Engineer: The binder covers a stretch of sheet, its adjoining loops and a short helix on the protein translation factor SUI1 homolog.

The target is: MSDLDIQIPTAFDPFAEANAGEAGAAAGSKDYVHVRIQQRNGRKSLTTVQGLKKEFSYSKILKDLKKEFCCNGTVVQDPELGQVIQLQGDQRKNVSNFLVQAGIVKKEHIKIHGF

The starting minibinder is: GNEGRRRGRRILRRIERALRETDRKSRRNRRPELDQDFRDLRRDLERARRDARRFLRQYDGRDPAYDERVLLAMVYIPLTLRTELMWLN

Computed backbone of the complex, before any changes:
């Protein structure tokens, strides 16, 4: 274990997450928008937005997010998670602020994770 | 119930597909500065494959809430790594 690489996360362990009883991972998922970060190698990260209501156009939201944050992004359809927006970089604050300002999600209905 | 096992197999297939794509792109890669990125991505996908195989080996369906938490955690791995693979040029 190296303390010098505190920005480089240990490899993600899904069993450790499940044993911790990850609060908010599955709890209230219908009522919350989950904003997660995944960081690989300490230098690369990807922000995932999951749980937006289905009546929203994810493609239009993505287009606005990419312009606003000048980042790469995609909408992915996942059999487990439904539609998910992915953004290059740590966009957790940016996307959360955007969604609240746009009236897409109330601030109290966003959960931000260090996932 | 075999639903959890079926979902785990689907995740495993997604990881295996991503591994094949990673190897293909790595072989075609003309930018040496990306070699380490392909190696890191491959290593992360191999770990993900090991975790999915472990889930399937241990699956008995007796704790659906735990199984759901593992499945949801596992699905983010191939989802994220496949996207990173798509963005490597």

How do they meet?

Analyst: Binder helix 3 crosses the sheet and, with helix 2, covers target Pro14 and Phe15. Charged pairs flank this core. All structures and outcomes here are computed, and none is confirmed by experiment.

Engineer: Take Arg82Glu/Trp87Met, in helix 3. Arg82 has no lasting partner, while Trp87 rests on target Leu46, Asn72, Gly73, Thr74 and Gln88. Is this mutant predicted to bind less well than the starting design?

Analyst: No, comparable binding is expected, so the starting design stays. Glu82 is unengaged and Met87 only grazes target Gln88. The contacts don't explain why losing the ring is tolerated.

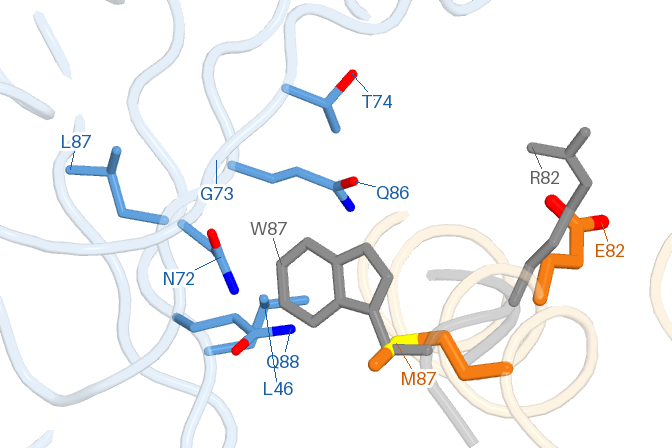
Arg82Glu/Trp87Met, old side chains gray and new ones orange, with target residues including Leu46, Thr74 and Gln88 in blue. Each close-up shows one of several predicted models, with close polar atoms joined by dashes; the text goes by what most predictions agree on, which may be fewer bonds.

Engineer: Binder Phe55, in helix 2, lies against target Phe15, and binder loop residue Leu88 brushes target Lys44. How is binding affected by Phe55Leu/Leu88Lys?

Analyst: Very negatively, in the prediction. No reliable arrangement emerges. Lost aromatic packing or repulsion from target Lys44 could be responsible.

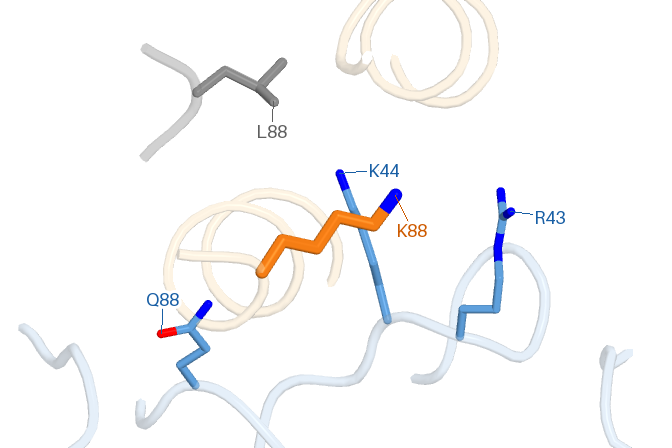
Leu88Lys laid onto the earlier pose, with target Arg43, Lys44 and Gln88.

Engineer: Arg7His/Ala73Phe changes helix 1's salt bridge to target Glu80 and a helix 3 methyl against target Phe12 and Pro14. Is this mutant a weaker or stronger partner?

Analyst: Much weaker, the prediction suggests, and its placement is uncertain. Mostly neutral histidine may forfeit the bridge, and phenylalanine may be too bulky.

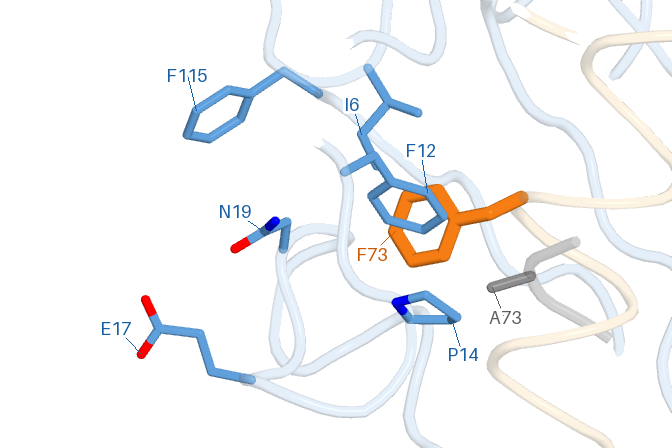
Ala73Phe, with target residues including Phe12, Pro14 and Glu17.

Engineer: Binder Tyr66, early in helix 3, touches target Ala18, and binder Leu88 skims target Lys44. Is binding lower or higher after Tyr66Phe/Leu88Arg?

Analyst: Predicted binding is far lower, with no dependable complex. Both mutants with a positive residue 88 fare badly, which hints at repulsion, though neither isolates it.

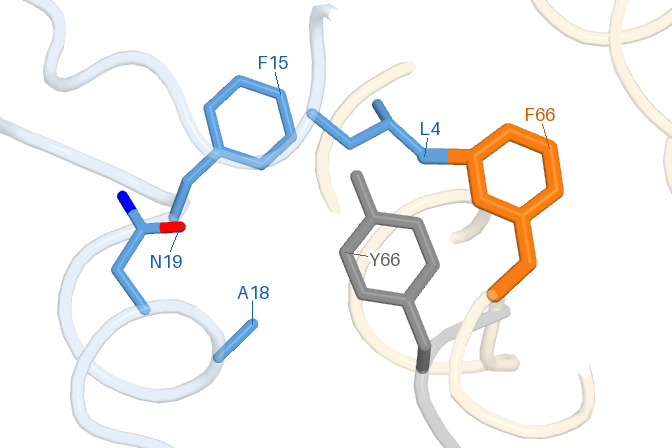
Tyr66Phe, with target Leu4, Phe15, Ala18 and Asn19.

Engineer: Arg47Met/Trp87Asn replaces a helix 2 arginine touching target Ala11 and the tryptophan on the sheet. How does it stack up against the starting design?

Analyst: Behind it on predicted binding. Met47 just reaches target Thr10, Asn87 holds nothing, and binder Thr83 loses packing against target Leu46 and Gln86. Position 87 may tolerate nonpolar methionine better than polar asparagine, but the accompanying swaps differ.

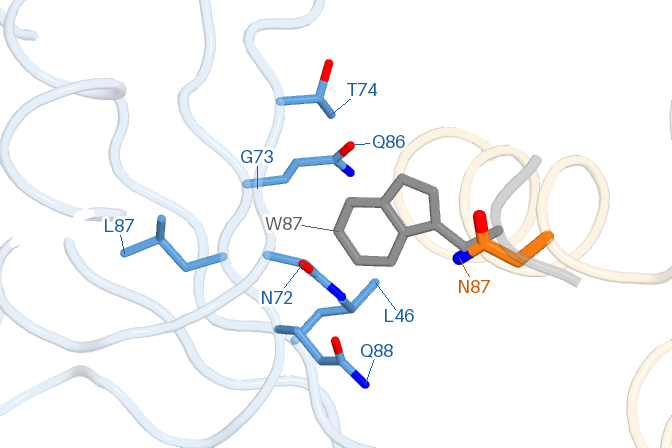
Trp87Asn, with target residues including Leu46, Thr74 and Gln88.

Engineer: Binder Asp51, in helix 2, meets target Pro14 and Phe15, near the target's like-charged Asp13. Binder Met74, in helix 3, also touches that proline. Is Asp51Glu/Met74His a downgrade?

Analyst: Yes, a large predicted downgrade, without a trustworthy pose. Longer glutamate may worsen the repulsion, and polar histidine may suit the proline ring poorly.

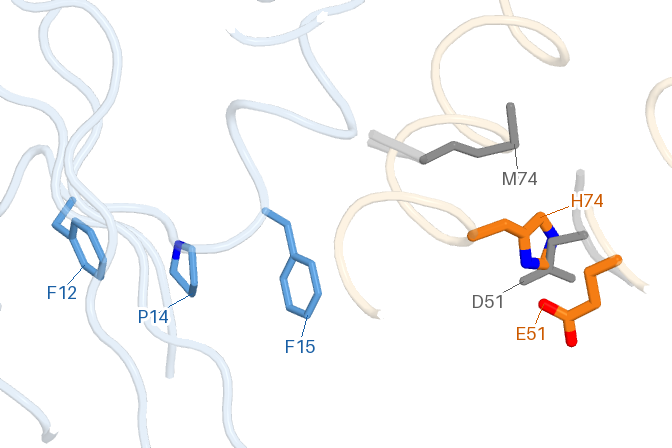
Asp51Glu/Met74His, with target Phe12, Pro14 and Phe15.

Engineer: In binder helix 3, Val75 touches target Glu80 and Leu81, while Tyr76 hydrogen-bonds to target Arg36 and Gln50. Is Val75Trp/Tyr76Trp expected to bind less well?

Analyst: Yes, weaker binding is predicted. Trp75 adds a hydrogen bond to target Asp78, and Trp76 reaches target Val84 but loses tyrosine's hydrogen bonds. Extra bulk may not repay the missing hydroxyl.

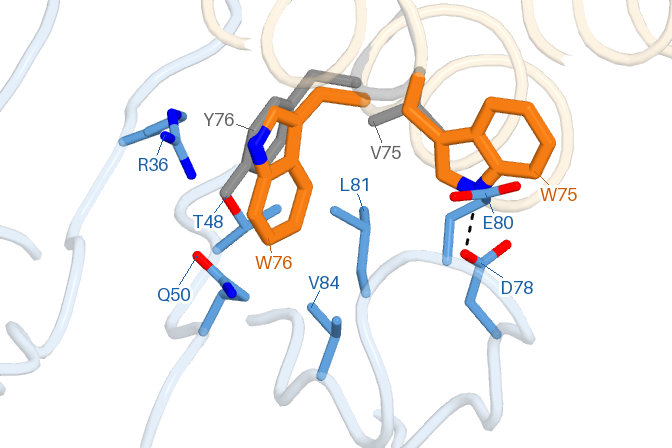
Val75Trp/Tyr76Trp, with target residues including Arg36, Gln50, Asp78 and Leu81.

Engineer: Binder Asp60 sits in a loop without steady target contact, and binder Val70, in helix 3, leans on target Phe15 and Ala18. How does Asp60Ala/Val70Ala affect binding?

Analyst: Positively, by prediction, making this the best design so far. Neither alanine holds the target, but the binder shifts. Its Arg14 trades target Asp78 for Glu80 and Pro79, its Ile11 meets Glu80, and its Arg10 loses its bridge. A smaller residue 70 may allow better seating, though either swap could be responsible.

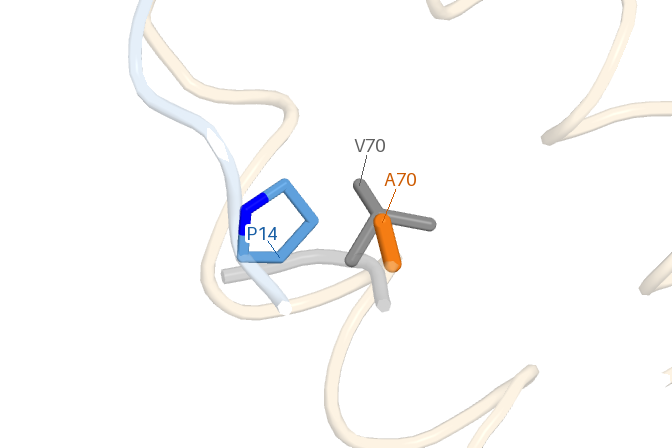
Val70Ala, the old binder laid onto the new pose, with target Pro14.

Engineer: Building on that, Leu79Ile/Met86Leu alters helix 3, where Leu79 touches target Val76 and Gln86, and Met86 touches target Thr74. A weaker or stronger partner?

Analyst: Weaker, as modelled. Ile79 exchanges target Gln86 for Asp78, Leu86 disengages, and the pose moves again. The altered branching may fit the sheet less well.

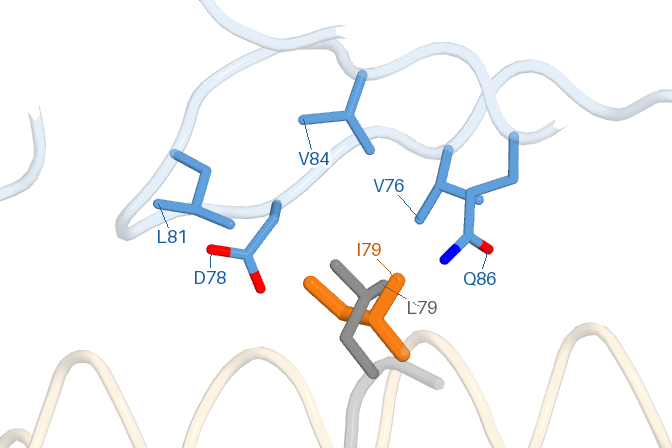
Leu79Ile, the old binder laid onto the new pose, with target residues including Val76, Asp78 and Gln86.

Engineer: Neither binder Asn29, in a loop, nor Pro78, in helix 3, consistently touches the target. Is binding lower or higher after Asn29Ser/Pro78Val?

Analyst: Much higher, the prediction says, so both swaps carry forward. Neither new residue engages the target, yet the binder resettles: its Asp51 packs against target Pro14 and Phe15, and its Arg14 returns to target Asp78. Proline interrupts helical hydrogen bonding, so its removal plausibly steadies helix 3, although Ser29 may contribute.

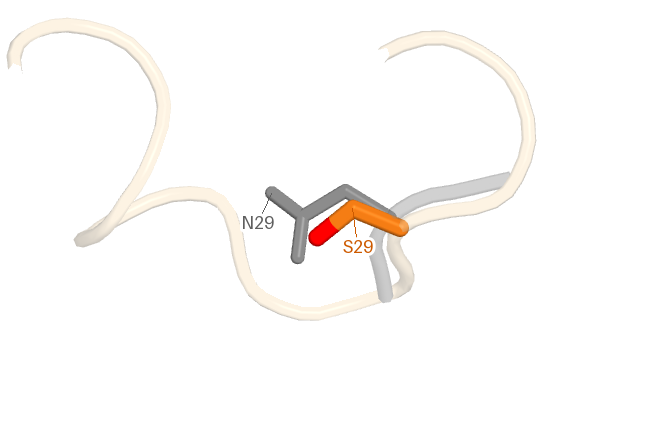
Asn29Ser, the old binder laid onto the new pose, with no target residue near enough to draw.

Engineer: In binder helix 3, Ala65 has no steady partner and Val75 sits against target Glu80 and Leu81. How does Ala65Gly/Val75Thr compare with the best design so far?

Analyst: It falls behind in predicted binding. Thr75 keeps those neighbours, but binder Asp51, Phe55 and Tyr59 lose target Phe15. Glycine may loosen the helix, or threonine may be too polar.

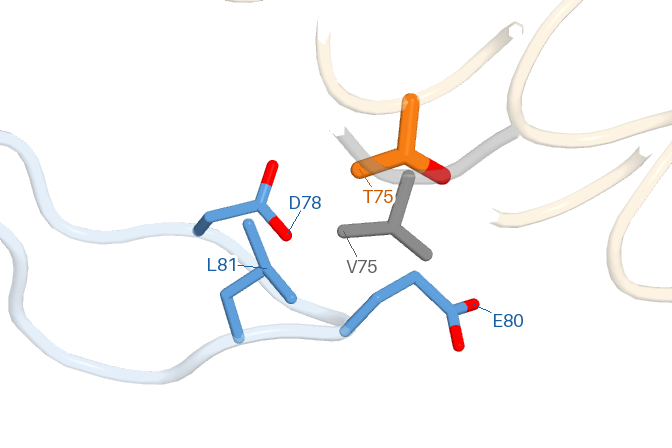
Val75Thr, with target Asp78, Glu80 and Leu81.

Engineer: Binder Arg10, in helix 1, bridges to target Glu80, while binder Arg47 now grazes target Phe12. Should Arg10Val/Arg47Met count as a downgrade?

Analyst: No, essentially a lateral move in the prediction, and it isn't kept. Neither replacement holds the target. Binder Arg7 also pairs with target Glu80, perhaps making Arg10 dispensable.

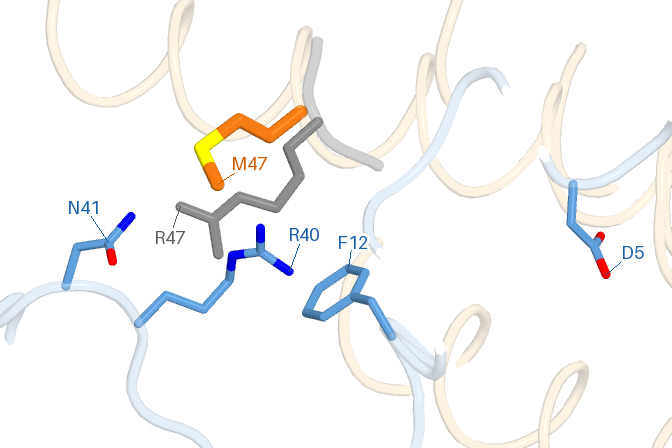
Arg47Met, with target Asp5, Phe12, Arg40 and Asn41.

Engineer: In binder helix 3, Thr83 hydrogen-bonds to target Gln86, Glu84 bridges to target Arg40, and both touch target Leu46. Is Thr83Ser/Glu84Lys predicted to bind less well?

Analyst: Yes, far weaker binding is expected, and the mutant finds no convincing placement. Lysine probably repels target Arg40, while serine lacks threonine's methyl for packing.

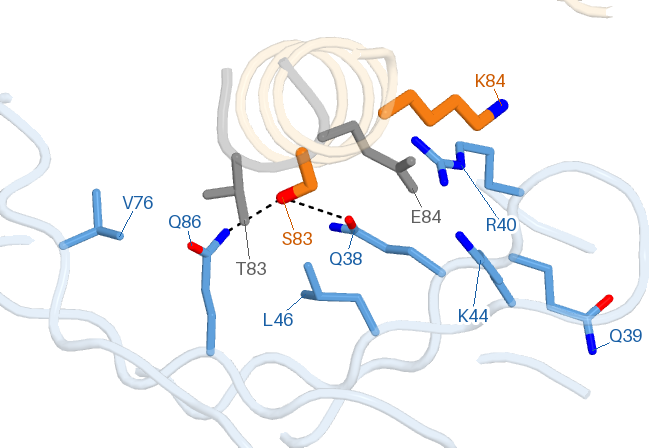
Thr83Ser/Glu84Lys, with target residues including Arg40, Leu46 and Gln86.

Engineer: Binder Phe55 contacts target Phe15, and binder Ile77, in helix 3, contacts target Phe12 and Pro14. How is binding affected by Phe55Trp/Ile77Val?

Analyst: Hardly at all, as computed, so the best design so far stands. Trp55 leaves target Phe15, as do binder Arg54 and Tyr59, and Val77 keeps only target Phe12. The contacts don't account for this tolerance.

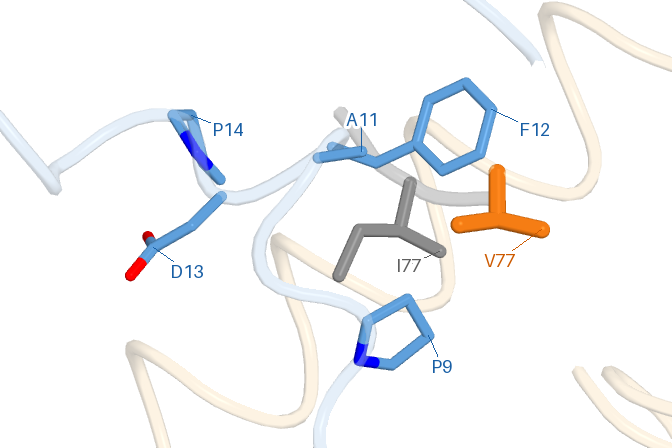
Ile77Val, with target residues including Phe12, Asp13 and Pro14.

Engineer: In binder helix 2, Leu41 brushes target Arg40 and Arg54 lies on target Phe15. Does Leu41Asp/Arg54Phe make a weaker or stronger partner?

Analyst: Weaker, it appears from the prediction. Asp41 gains salt bridges to target Arg40 and Arg43, and Phe54 meets target Phe12. However, binder Tyr59 loses target Phe15, and binder Tyr66 loses target Ala18 and Asn19. Those losses may outweigh the new bridges.

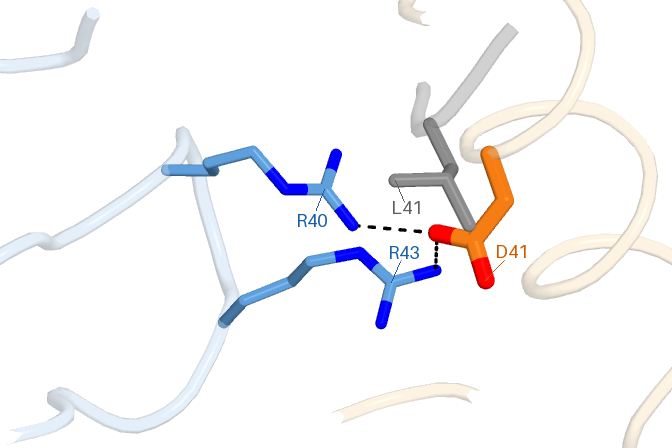
Leu41Asp, with target Arg40 and Arg43.

Engineer: On the same helix, Asp37 pairs with target Arg43, and Asp44 with target Arg40. Is binding lower or higher after Asp37Asn/Asp44Lys?

Analyst: Far lower, as modelled. Asn37 and Lys44 only skim those arginines, the pose shifts, and binder Tyr59 and Tyr66 lose their contacts with the target helix. Removing acids and adding a positive charge likely spoils the match to this basic loop.

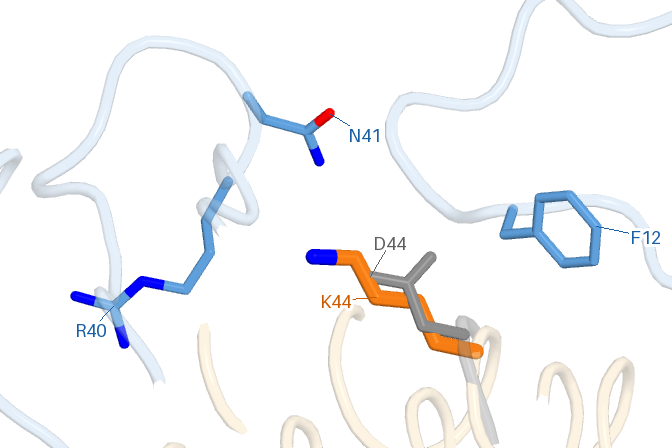
Asp44Lys, with target Phe12, Arg40 and Asn41.

Engineer: Which design comes out best overall?

Analyst: Asn29Ser/Asp60Ala/Val70Ala/Pro78Val, predicted to bind far better than the start, with a confidently modelled interface.

Its sequence is: GNEGRRRGRRILRRIERALRETDRKSRRSRRPELDQDFRDLRRDLERARRDARRFLRQYAGRDPAYDERALLAMVYIVLTLRTELMWLN

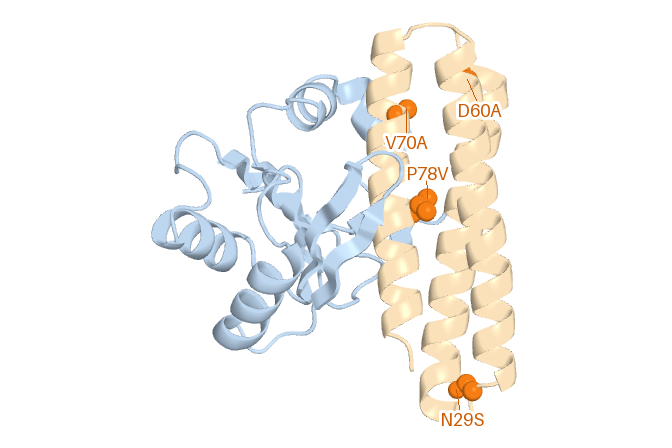
The final complex, target pale blue and binder pale orange, with side chains that differ from the start as orange spheres.

Engineer: What does this target want from a binder?

Analyst: The predictions favor a proline-free helix 3 across the sheet, with nonpolar Val75 and Leu79, hydrogen-bonding Tyr76 and Thr83, and tryptophan or methionine at 87. Around target Pro14 and Phe15, they favor small Ala73, nonpolar residues at 74 and 77, and an aromatic at 55, with binder Tyr66 reaching target Ala18 and Asn19.

They also favor complementary charges: binder acids at 37, 44 and 84 facing target Arg40 and Arg43, and binder arginines at 7 and 14 facing target Glu80 and Asp78. They argue against positive charge at binder positions 44, 84 and 88, and added bulk at 73, 75 and 76. Since the swaps come in pairs, each of these preferences is an inference. None of the retained replacements steadily touches the target, so the predicted gains seem to come from how the binder is shaped and seated.